Reading an Antibody Interface on a Staphylococcal XRE Family Regulator

Target, an XRE family transcriptional regulator from Staphylococcus (possibly one domain of it): MTQKSARKIFSENLLSLLHQKGIDQKQLAMDLGISPASVTHWIKENKYPRIGKIEEIAEYFNVPMSRLTQDQSKTEINQQDTIAAHFDKDGLTEDEIEEVNKFIEWVKNRDK
Starting binder, an antibody Fv with a heavy and a light variable domain: VH: EVQLVESGGGLVQPGGSLRLSCAASEFTFGDNPMSWVRQAPGKGLEWVSVINDDGSTNYADSVKGRFTISRDSSKNTLYLQMNSLRAEDTAVYYCARSFLPRYFRYWGQGTLVTVSS VL: DIQMTQPPSPLFASVGDRVTITCRASQSINDLLAWYQQKPGKAPKLLIYKASSLASGVPSRFSGSGSETEFTLTISSLQPDDFATYYCQQGLNLPYTFGQGTKVEIK

Modelled complex:
């Protein structure tokens, strides 16, 4: 059982990517076209980004979404079957969990 | 992949009204900003309007006061109410989902609006 | 409004050519520029954003460069699928504006 919340996992991964890219939170907010407060809320674990925003952030950093949503200390996961396993849901609101579940179901049932 | 399908285009006389709809795939990765972009026949692209994730809206000057963008989140549908139509509004109208809010990542195939007497 | 200008169209090229399409902004837009590809009867497709970032699923033969007011889209080796019209778009300020397009046609 993971001991980290989804918000902590995202915060740690985002800070790691900022460090690797050599930019700060203000620059990230400018590049993403969002308020600096939004980035601060993610880093401080006050909010979790919407799935569409996570996709945009992943593309911005040129990484898979799992690089943001999954605890990086964990071992390999089978990517064909496991988009659901890449979303740790502990600490998310009911609405956030519903969005993640709808996304997972959409991926599983995607036509072509 | 996000799929967007526009509908509601057609022939209308100057001064008339039309409502365009854009059905988004069931899953749109949240409430990303959505835009309408139009293309007059044989011409380039013109941004028309955006509805942001917080519900705020913006319009090109050429359509302010005549067009209204709206969204029904329960139906995953974007709308453009077009009133007081003019010949220069003749175009293919695309709905598009914003990306890093300033770019257009996903586009529908467009719906043609023709304003002619 | 920020005016985006692309050079005269069409641009004639052969399969295998290196193709360069330019775009000029009427004022600095930093690196907030996108390139789109459009084929007849189809919607535009995002190729490049933030001047040089390749959108997901776009072939690596496409690249973008430039900043401030002058930008370039390069196709390193033109393929049959690349005959299309290319638009630049500034994303600095509303209204977002597009160049008039550069059509790449077979020589």
């Amino acid at each position: 059982m993971t001991q980290k919340s989804a918000r902590k996992i995202f915060s740690e991964n985002l800070l790691s990517l900022l460090h690797q890219k050599g930019i700060d939170q203000k620059q990230l907010a400018m590049d993403l076209g969002i308020s600096p407060a939004s980035v601060t809320h993610w880093i401080k674990e006050n909010k979790y980004p919407r799935i569409g925003k996570i996709e945009e952030i992943a593309e911005y950093f040129n990484v898979p979404m799992s690089r943001l949503t999954q605890d990086q200390s964990k071992t390999e996961i089978n990517q064909q079957d496991t988009i659901a396993a890449h979303f740790d849901k502990d600490g998310l609101t009911e609405d956030e969990i519903e969005e993640v579940n709808k996304f997972i179901e959409w991926v599983k049932n995607r036509d072509k | 992949e996000v799929q967007l399908v526009e509908s509601g285009g057609g022939l209308v006389q100057p001064g008339g009204s039309l409502r365009l709809s854009c059905a988004a795939s069931e899953f749109t990765f949240g409430d990303n900003p959505m835009s309408w972009v139009r293309q007059a026949p044989g011409k380039g692209l013109e941004w028309v309007s955006v509805i942001n994730d917080d519900g705020s809206t913006n319009y090109a000057d050429s359509v302010k006061g005549r067009f209204t963008i709206s969204r029904d989140s329960s139906k995953n549908t974007l709308y453009l109410q077009m009133n007081s139509l003019r010949a220069e509004d003749t175009a293919v109208y695309y709905c598009a989902r914003s990306f890093l809010p300033r770019y257009f990542r996903y586009w529908g195939q467009g719906t043609l609006v023709t304003v002619s007497s | 409004d920020i005016q985006m200008t692309q050079p005269p169209s069409p641009l004639f090229a052969s399969v295998g050519d290196r193709v360069t399409i330019t775009c000029r902004a009427s004022q600095s837009i930093n690196d907030l520029l996108a390139w789109y590809q459009q084929k007849p009867g189809k919607a535009p497709k995002l190729l490049i954003y933030k001047a040089s970032s390749l959108a997901s699923g776009v072939p690596s033969r496409f690249s973008g460069s430039g900043s401030e007011t002058e930008f370039t889209l390069t196709i390193s080796s033109l393929q049959p699928d690349d005959f299309a019209t290319y638009y630049c778009q500034q994303g600095l300020n509303l209204p977002y504006t597009f160049g008039q397009g550069t059509k790449v046609e077979i020589k």

Let us begin with the site. Regulators of this family typically bind DNA through a helix-turn-helix domain. The starting antibody is modelled against a surface made mostly of helices, with two short loop stretches around the target's G33 and R50. Part of that surface is acidic: D31, E55, E56 and E59. Another part is greasy and aromatic, with I51, F103 and W106, and K102 lies close by. In the starting model, heavy F27 and F29, in CDR-H1, pack against the aromatic part. The heavy CDR-H3 reaches the acidic part, where R97 pairs with E55, R105 pairs with E59, and F99 packs on E56 and E59. The light chain adds a few contacts, among them K50 packing on the target's D31.

The structures here are computed, and so is every effect on binding, which is judged by how a structure prediction model rates the interface; nothing has been measured. Residues are numbered sequentially along each chain. Each mutant is compared with the baseline, the best design so far, and replaces it only when predicted to bind better.

1. Does the mutant with heavy F29->Y, heavy L100->S and light L54->S enhance binding of the binder to the target? Result: No, it is predicted to reduce binding, by a large margin, and the baseline stays as it is. In the baseline, heavy F29 packs on I51, G52, E55, F103 and W106 of the target, and its backbone hydrogen-bonds with G52. Heavy L100, in CDR-H3, packs on L32 and E56. Light L54, in CDR-L2, has no steady contact to lose. The mutant's pose is too uncertain for its new contacts to be read. One plausible factor is that serine at heavy 100 is smaller and more polar than leucine, but the three replacements come together and none can be blamed alone.

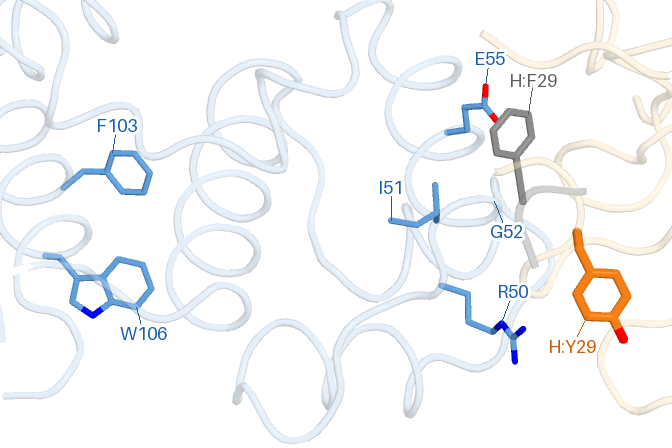
Close-up of heavy F29->Y beside the target's R50, I51, G52, E55, F103 and W106, with the old side chain in gray, the new one in orange and the target in blue. Each close-up shows one of several predicted models, with close polar atoms joined by dashes; the discussion ignores those that don't recur across predictions.

2. What is the expected binding outcome of heavy P101->N, a single replacement in CDR-H3? Result: Probably much improved binding, and this mutant becomes the baseline, so N101 is carried forward. Proline 101 packs on the target's G33 and does nothing more. Asparagine keeps that packing, and its side chain adds a hydrogen bond to the backbone of G33. The likely reason is polarity: the amide side chain can hydrogen-bond, while proline's hydrocarbon ring cannot.

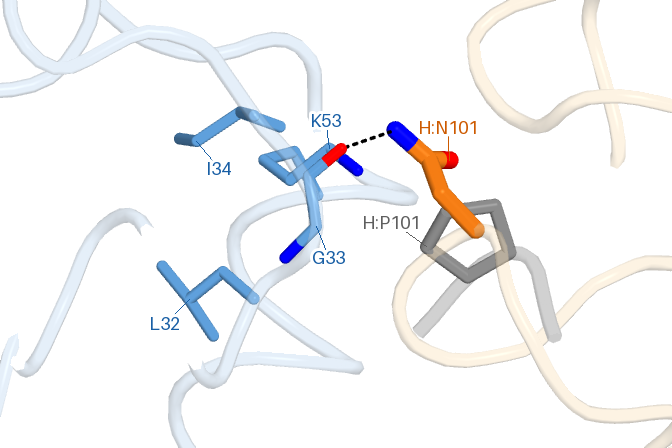
Close-up of heavy P101->N beside the target's L32, G33, I34 and K53.

3. Do heavy F27->L and heavy F99->L together confer improved recognition of the target? Result: No, recognition is predicted to worsen greatly, and the baseline is kept. Leucine 27, in CDR-H1, still packs on the target's W106, as phenylalanine does. Leucine 99, in CDR-H3, still packs on E56 but no longer on E59. Elsewhere, heavy Y106 loses its hydrogen bond to E55, and light S56 stops packing on E59. Leucine is smaller than phenylalanine and has no aromatic ring, which may explain the thinner contact at 99, though the pair cannot be separated here.

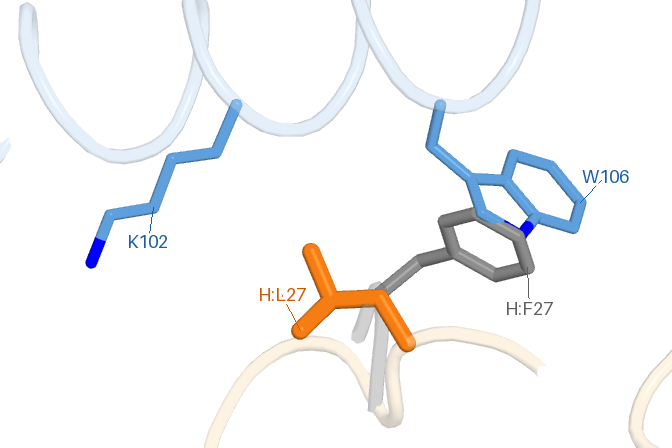
Close-up of heavy F27->L beside the target's K102 and W106.

4. If heavy N32->S and heavy R105->I were adopted, would they be worth keeping for binding purposes? Result: No, binding is predicted to decline with them, plainly though not drastically, and neither is kept. Asparagine 32, in CDR-H1, hydrogen-bonds to the target's E56, whereas serine makes only slight contact there. Arginine 105, in CDR-H3, both packs on E59 and forms a salt bridge with it; isoleucine keeps only the packing. Heavy S25 gains packing on W106 and L100 gains packing on E56, while heavy Y106 loses its bond to E55 and light S56 its packing on E59. The loss of a positive charge facing a glutamate probably matters, but the mutant does not isolate it.

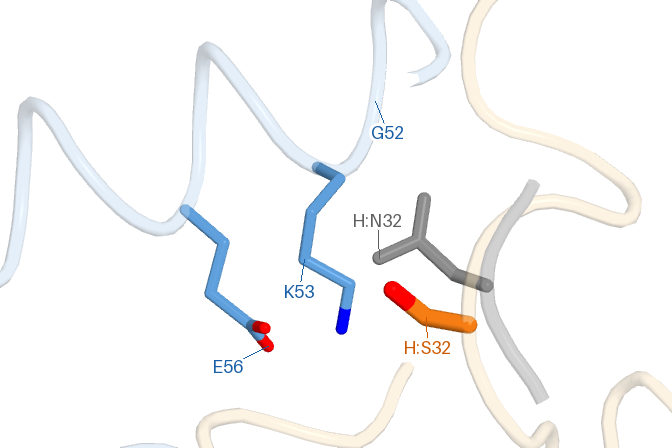
Close-up of heavy N32->S beside the target's G52, K53 and E56.

5. Would you be so kind as to tell me whether the mutant with heavy N32->Q, heavy N58->Y and heavy N101->P binds the target more tightly or more loosely than the baseline does? Result: Far more loosely, by prediction, and the baseline stands. Glutamine 32 keeps the hydrogen bond to the target's E56. Position 58, in CDR-H2, has no steady contact before or after. At 101, proline still packs on G33, but the side-chain hydrogen bond to that residue's backbone is gone. This last replacement reverses the one in mutant 2, where it was tested alone, so the missing hydrogen bond is a likely contributor; any share from the other two stays unknown.

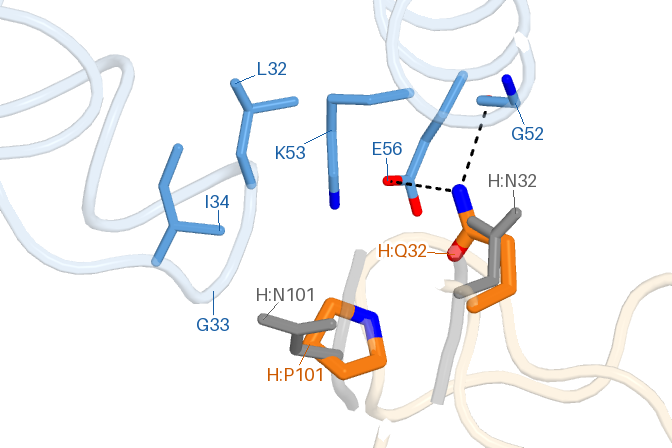
Close-up of heavy N101->P and heavy N32->Q beside the target's L32, G33, I34, G52, K53 and E56.

6. Does the mutant with heavy F99->P, heavy Y106->F and light K50->E enhance binding? Result: No, it is predicted to reduce binding severely, and it is set aside. In the baseline, heavy F99 packs on the target's E56 and E59, heavy Y106 hydrogen-bonds to E55, and light K50, in CDR-L2, packs on D31. The mutant's pose is not reliable enough to show what replaces them. Glutamate at light 50 would put a negative charge where the target is already negative, which may be part of the trouble, but three replacements share the result.

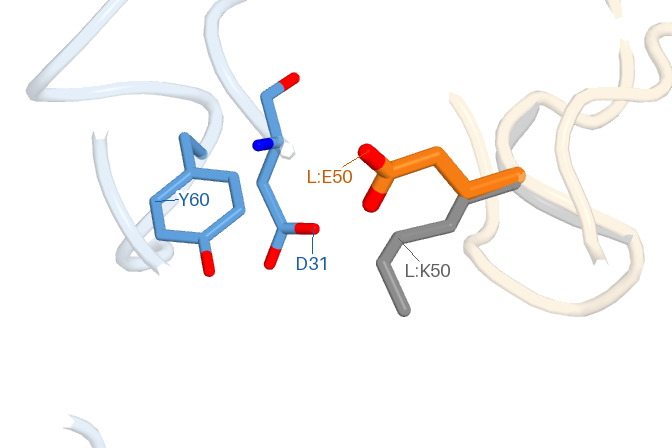
Close-up of light K50->E, laid onto the earlier design's pose, beside the target's D31 and Y60.

7. What is the expected binding outcome of heavy L100->G with heavy R102->M, both in CDR-H3? Result: Probably much diminished binding, so the baseline is unchanged. Leucine 100 packs on the target's L32, and its backbone hydrogen-bonds to E56. Arginine 102 uses its side chain to hydrogen-bond to the backbone of M30. No trustworthy pose comes back for the mutant, so the fate of these contacts is unclear. Glycine has no side chain to cover L32, a probable cost, though the methionine may contribute as well.

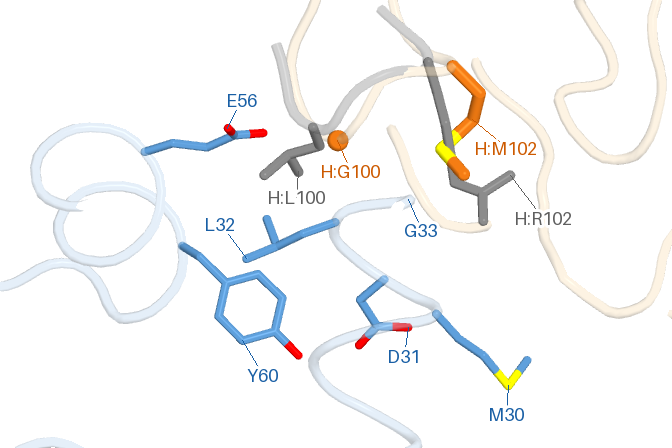
Close-up of heavy L100->G and heavy R102->M beside the target's M30, D31, L32, G33, E56 and Y60.

8. Does heavy F99->K, on its own, confer improved recognition of the target? Result: No, recognition is predicted to worsen greatly, and F99 remains in the baseline. Lysine does gain a salt bridge with the target's E59, but the ring's packing on E56 and E59 disappears. Around it, heavy R105 loses its own salt bridge with E59, R97 loses the one with E55, and N32 loses its hydrogen bond to E56. Heavy L100 gains packing on E56, and light D31 now sits near the target's D31, two like charges. It seems that one new charge pair does not repay the loss of aromatic packing and of the older polar contacts.

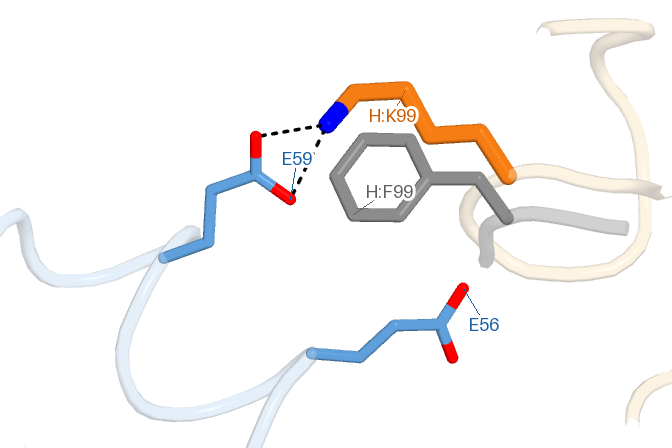
Close-up of heavy F99->K beside the target's E56 and E59.

9. If heavy D31->Y and heavy S98->L were adopted, would they be worth keeping for binding purposes? Result: Yes, binding is predicted to improve plainly with them, and both are carried forward in the new baseline. Aspartate 31, in CDR-H1, packs on the target's R50; tyrosine packs on R50 and on E99 too. Position 98, in CDR-H3, only grazes E56 with either residue. Heavy T28 gains packing on G52. There are losses as well: heavy Y106 gives up its hydrogen bond to E55, light S56 its contacts with E59, and light D31 lies near the target's D31. Tyrosine's larger side chain can cover more surface, which may account for the gain, but leucine 98 is not ruled out as a contributor.

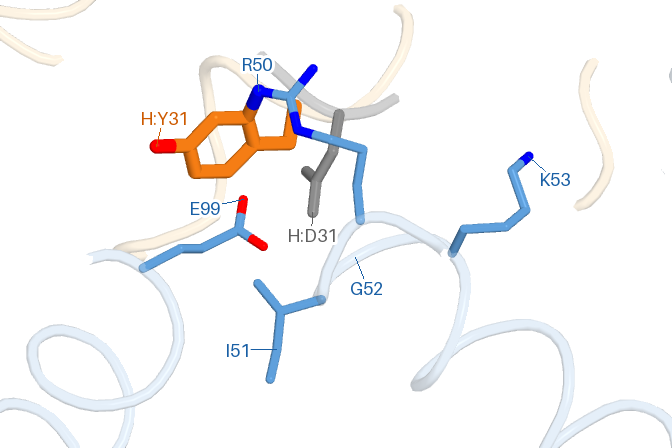
Close-up of heavy D31->Y beside the target's R50, I51, G52, K53 and E99.

10. Would you be so kind as to tell me whether the mutant with heavy N101->K and heavy R105->E binds more tightly or more loosely than the baseline? Result: Much more loosely, according to the model, and the baseline holds. Asparagine 101 packs on the target's G33 and hydrogen-bonds to its backbone, while arginine 105 forms a salt bridge with E59. The mutant has no dependable pose from which to read new contacts. Glutamate at 105 would set a negative charge against E59 in place of a positive one, a likely penalty, though lysine 101 may add its own.

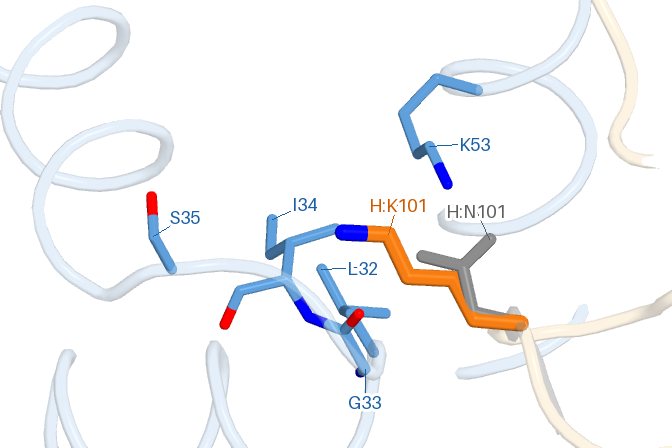
Close-up of heavy N101->K, laid onto the earlier design's pose, beside the target's L32, G33, I34, S35 and K53.

11. Does the heavy N32->Y mutant enhance binding? Result: No, binding is predicted to be essentially unaltered, and the replacement is not carried forward. Asparagine 32 makes only slight contact with the target's G52 and E56 in this baseline. Tyrosine packs on G52 and hydrogen-bonds to E55. The backbone of heavy G30 also gains a hydrogen bond to R50, and the side chain of R102 one to the backbone of D31. Against that, heavy F27 loses its packing on K102 and T28 its packing on G52. Gains and losses may roughly cancel.

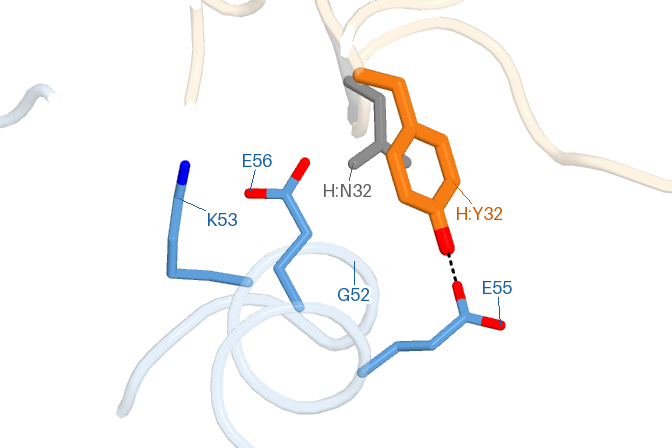
Close-up of heavy N32->Y beside the target's G52, K53, E55 and E56.

12. What is the expected binding outcome of heavy R102->M, now tested alone? Result: Probably diminished binding, a plain loss, and R102 stays in the baseline. The arginine side chain hydrogen-bonds to the backbone of the target's M30. Methionine only brushes M30, D31, L32 and G33. Methionine's side chain is uncharged and poorly suited to hydrogen bonding, which probably explains the decline.

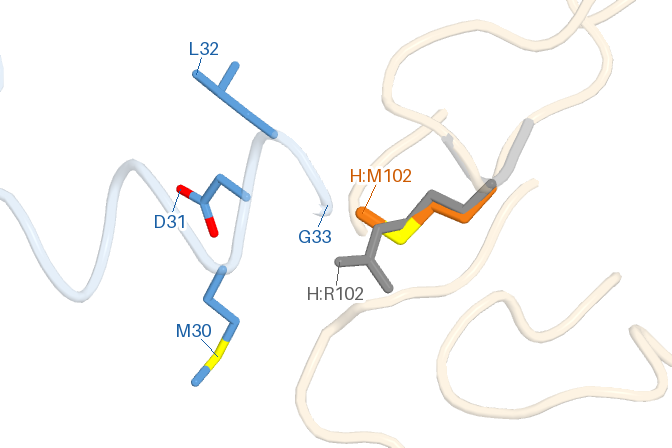
Close-up of heavy R102->M beside the target's M30, D31, L32 and G33.

13. Do heavy F27->L and heavy L98->S together confer improved recognition? Result: No, recognition is predicted to worsen, clearly but not massively, and the baseline is retained. Phenylalanine 27 packs on the target's I51, K102, F103 and W106; leucine finds no steady contact here. Serine 98, a return to the starting residue, grazes E56 just as leucine does. Heavy T28 also loses its packing on G52. The smaller, non-aromatic side chain at 27 is a reasonable suspect, but the two replacements are not separated.

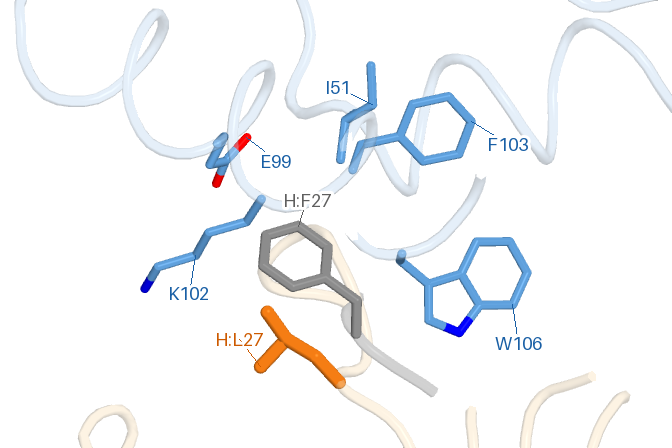
Close-up of heavy F27->L beside the target's I51, E99, K102, F103 and W106.

14. If heavy L100->I, heavy R105->L and light S56->F were adopted, would they be worth keeping? Result: No, binding is predicted to fall sharply with them, and none is kept. Leucine 100 packs on the target's L32, with its backbone hydrogen-bonded to E56. Arginine 105 forms a salt bridge with E59, which light S56, in CDR-L2, merely grazes. The mutant's modelled pose is too doubtful to interpret. Leucine at 105 cannot form a salt bridge with E59, a likely part of the loss, yet the other two replacements could matter too.

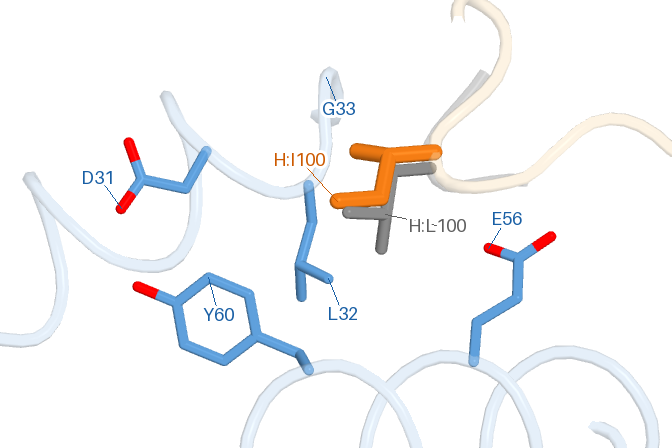
Close-up of heavy L100->I beside the target's D31, L32, G33, E56 and Y60.

15. Would you be so kind as to tell me whether the mutant with heavy F27->L, heavy N32->Y and heavy L100->Y binds more tightly or more loosely than the baseline? Result: More tightly, by a plain predicted margin, and all three replacements enter the new baseline. Leucine 27 keeps packing on the target's W106 but gives up I51, K102 and F103. Tyrosine 32 packs on G52 and hydrogen-bonds to E55. Tyrosine 100 packs on L32, E56 and Y60, its side chain hydrogen-bonds to the backbones of E56 and Y60, and its own backbone still bonds to E56. The backbones of heavy G30 and D53 gain hydrogen bonds to R50, and R102 gains one to the backbone of D31. Packing by heavy T28 on G52 and by Y31 on R50 is lost. Tyrosine 100, being aromatic and able to hydrogen-bond, is a plausible source of the gain, but no mutant tests it alone.

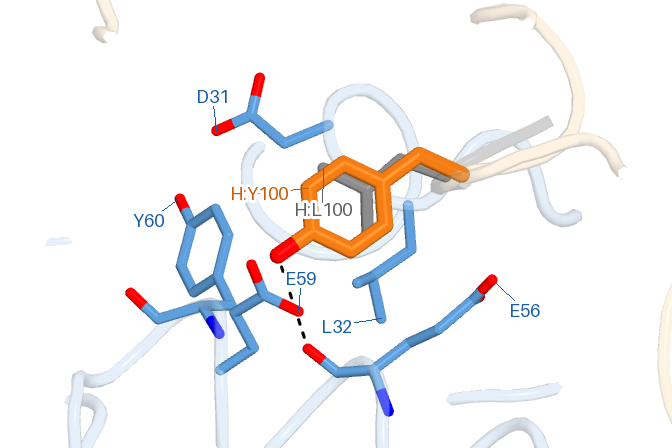
Close-up of heavy L100->Y beside the target's D31, L32, E56, E59 and Y60.

16. Does the mutant with heavy L27->V, heavy F99->I and heavy R102->S enhance binding? Result: No, it is predicted to reduce binding heavily, and the baseline remains. Valine 27 has only a faint touch on the target's W106, where leucine packs. Isoleucine 99 still packs on E56 and E59. Serine 102 has no steady contact, whereas arginine hydrogen-bonds to the backbones of M30 and D31. Serine's side chain is much shorter than arginine's, which may be why those bonds vanish, but the loss belongs to the three together.

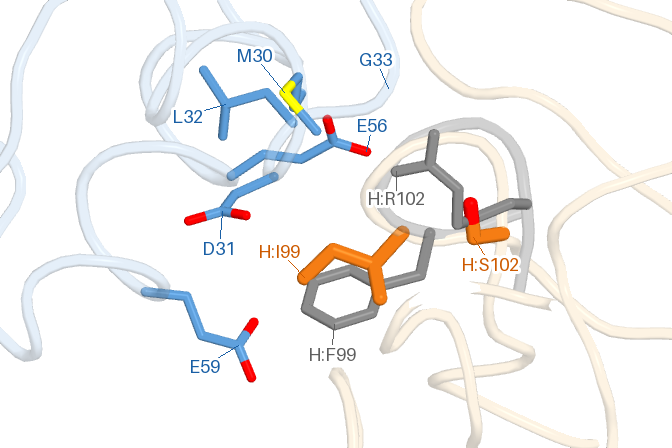
Close-up of heavy F99->I and heavy R102->S beside the target's M30, D31, L32, G33, E56 and E59.

17. What is the expected binding outcome of heavy G30->D, in CDR-H1? Result: Probably unchanged binding, and glycine stays in the baseline. The hydrogen bond to the target's R50 comes from the backbone at position 30, and it persists with aspartate. Heavy Y31 gains a side-chain hydrogen bond to the backbone of E99. That extra bond brings no predicted benefit, and the contacts do not say why.

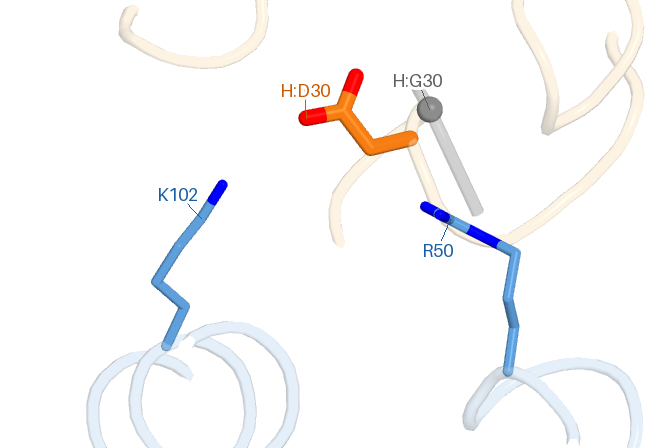
Close-up of heavy G30->D beside the target's R50 and K102.

18. Do heavy Y31->F, heavy D53->E and heavy R97->T together confer improved recognition? Result: No, recognition is predicted to worsen greatly, and the baseline is untouched. Phenylalanine 31 leaves the target's E99 and packs instead on I51, K102, F103 and W106. Glutamate 53, in CDR-H2, keeps the backbone hydrogen bond to R50 and gains a salt bridge with K53. Position 97 has no steady contact with either residue. On paper the contacts look no poorer, so they do not explain the drop.

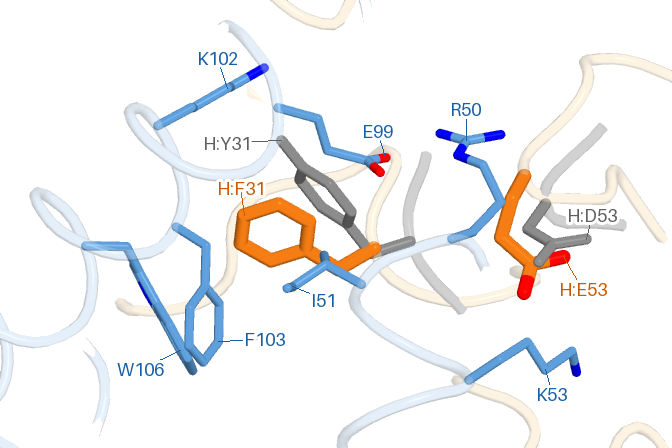
Close-up of heavy Y31->F and heavy D53->E beside the target's R50, I51, K53, E99, K102, F103 and W106.

The overall best is therefore mutant 15. It differs from the start by heavy F27->L, D31->Y, N32->Y, S98->L, L100->Y and P101->N, and it is predicted to bind far better than the start.

Final binder, heavy and light variable domains: VH: EVQLVESGGGLVQPGGSLRLSCAASELTFGYYPMSWVRQAPGKGLEWVSVINDDGSTNYADSVKGRFTISRDSSKNTLYLQMNSLRAEDTAVYYCARLFYNRYFRYWGQGTLVTVSS VL: DIQMTQPPSPLFASVGDRVTITCRASQSINDLLAWYQQKPGKAPKLLIYKASSLASGVPSRFSGSGSETEFTLTISSLQPDDFATYYCQQGLNLPYTFGQGTKVEIK

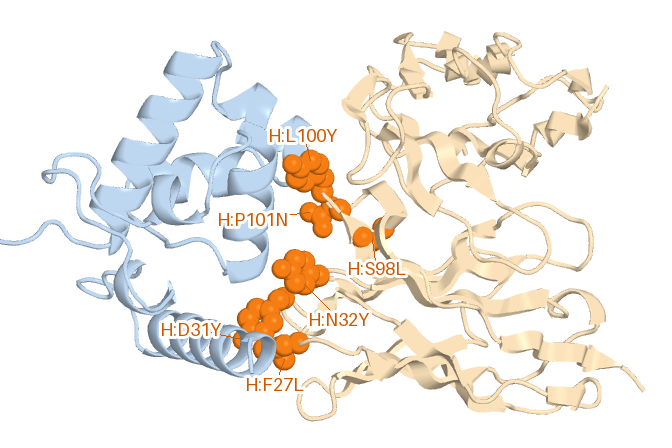
The whole final complex, with the target in pale blue, the binder in pale orange and the side chains that differ from the start shown as orange spheres.

What, then, does this target want from a binder? The predictions favor a heavy CDR-H3 that carries most of the interface. Position 101 wants a side chain that can hydrogen-bond to the backbone of the target's G33; asparagine does so, and its exchange with proline is the clearest lesson here. Position 102 wants arginine, which reaches the backbones of M30 and D31; methionine alone costs binding. Position 99 wants an aromatic ring against E56 and E59. Lysine alone is a heavy loss there, and leucine, isoleucine and proline appear only in losing combinations. Position 105 wants a positive charge facing E59; isoleucine, leucine and glutamate all lose, though always in company. Position 100 seems to suit tyrosine, while serine, glycine and isoleucine appear only in losing groups.

CDR-H1 leaves more room. Tyrosine at 31 arrives with a gain, but alongside leucine 98. Position 32 accepts asparagine or tyrosine about equally when tested alone, and position 30 accepts glycine or aspartate. Position 27 is unsettled: leucine appears in both losing and winning combinations, while contact with W106 recurs. On the light chain, K50 suits the target's D31, with which it forms a salt bridge in the final model, and glutamate there appears only in a losing group.

What should be avoided? Negative charge facing D31 or E59 is a poor bet, as is trading aromatic packing for a lone charge, or giving up side chains that hydrogen-bond to the target's backbone around M30 to G33. Light D31, close to the target's D31, is a possible weak spot that no mutant tests. And an added contact is not a promise: mutants 8, 17 and 18 all gain some without any predicted gain in binding.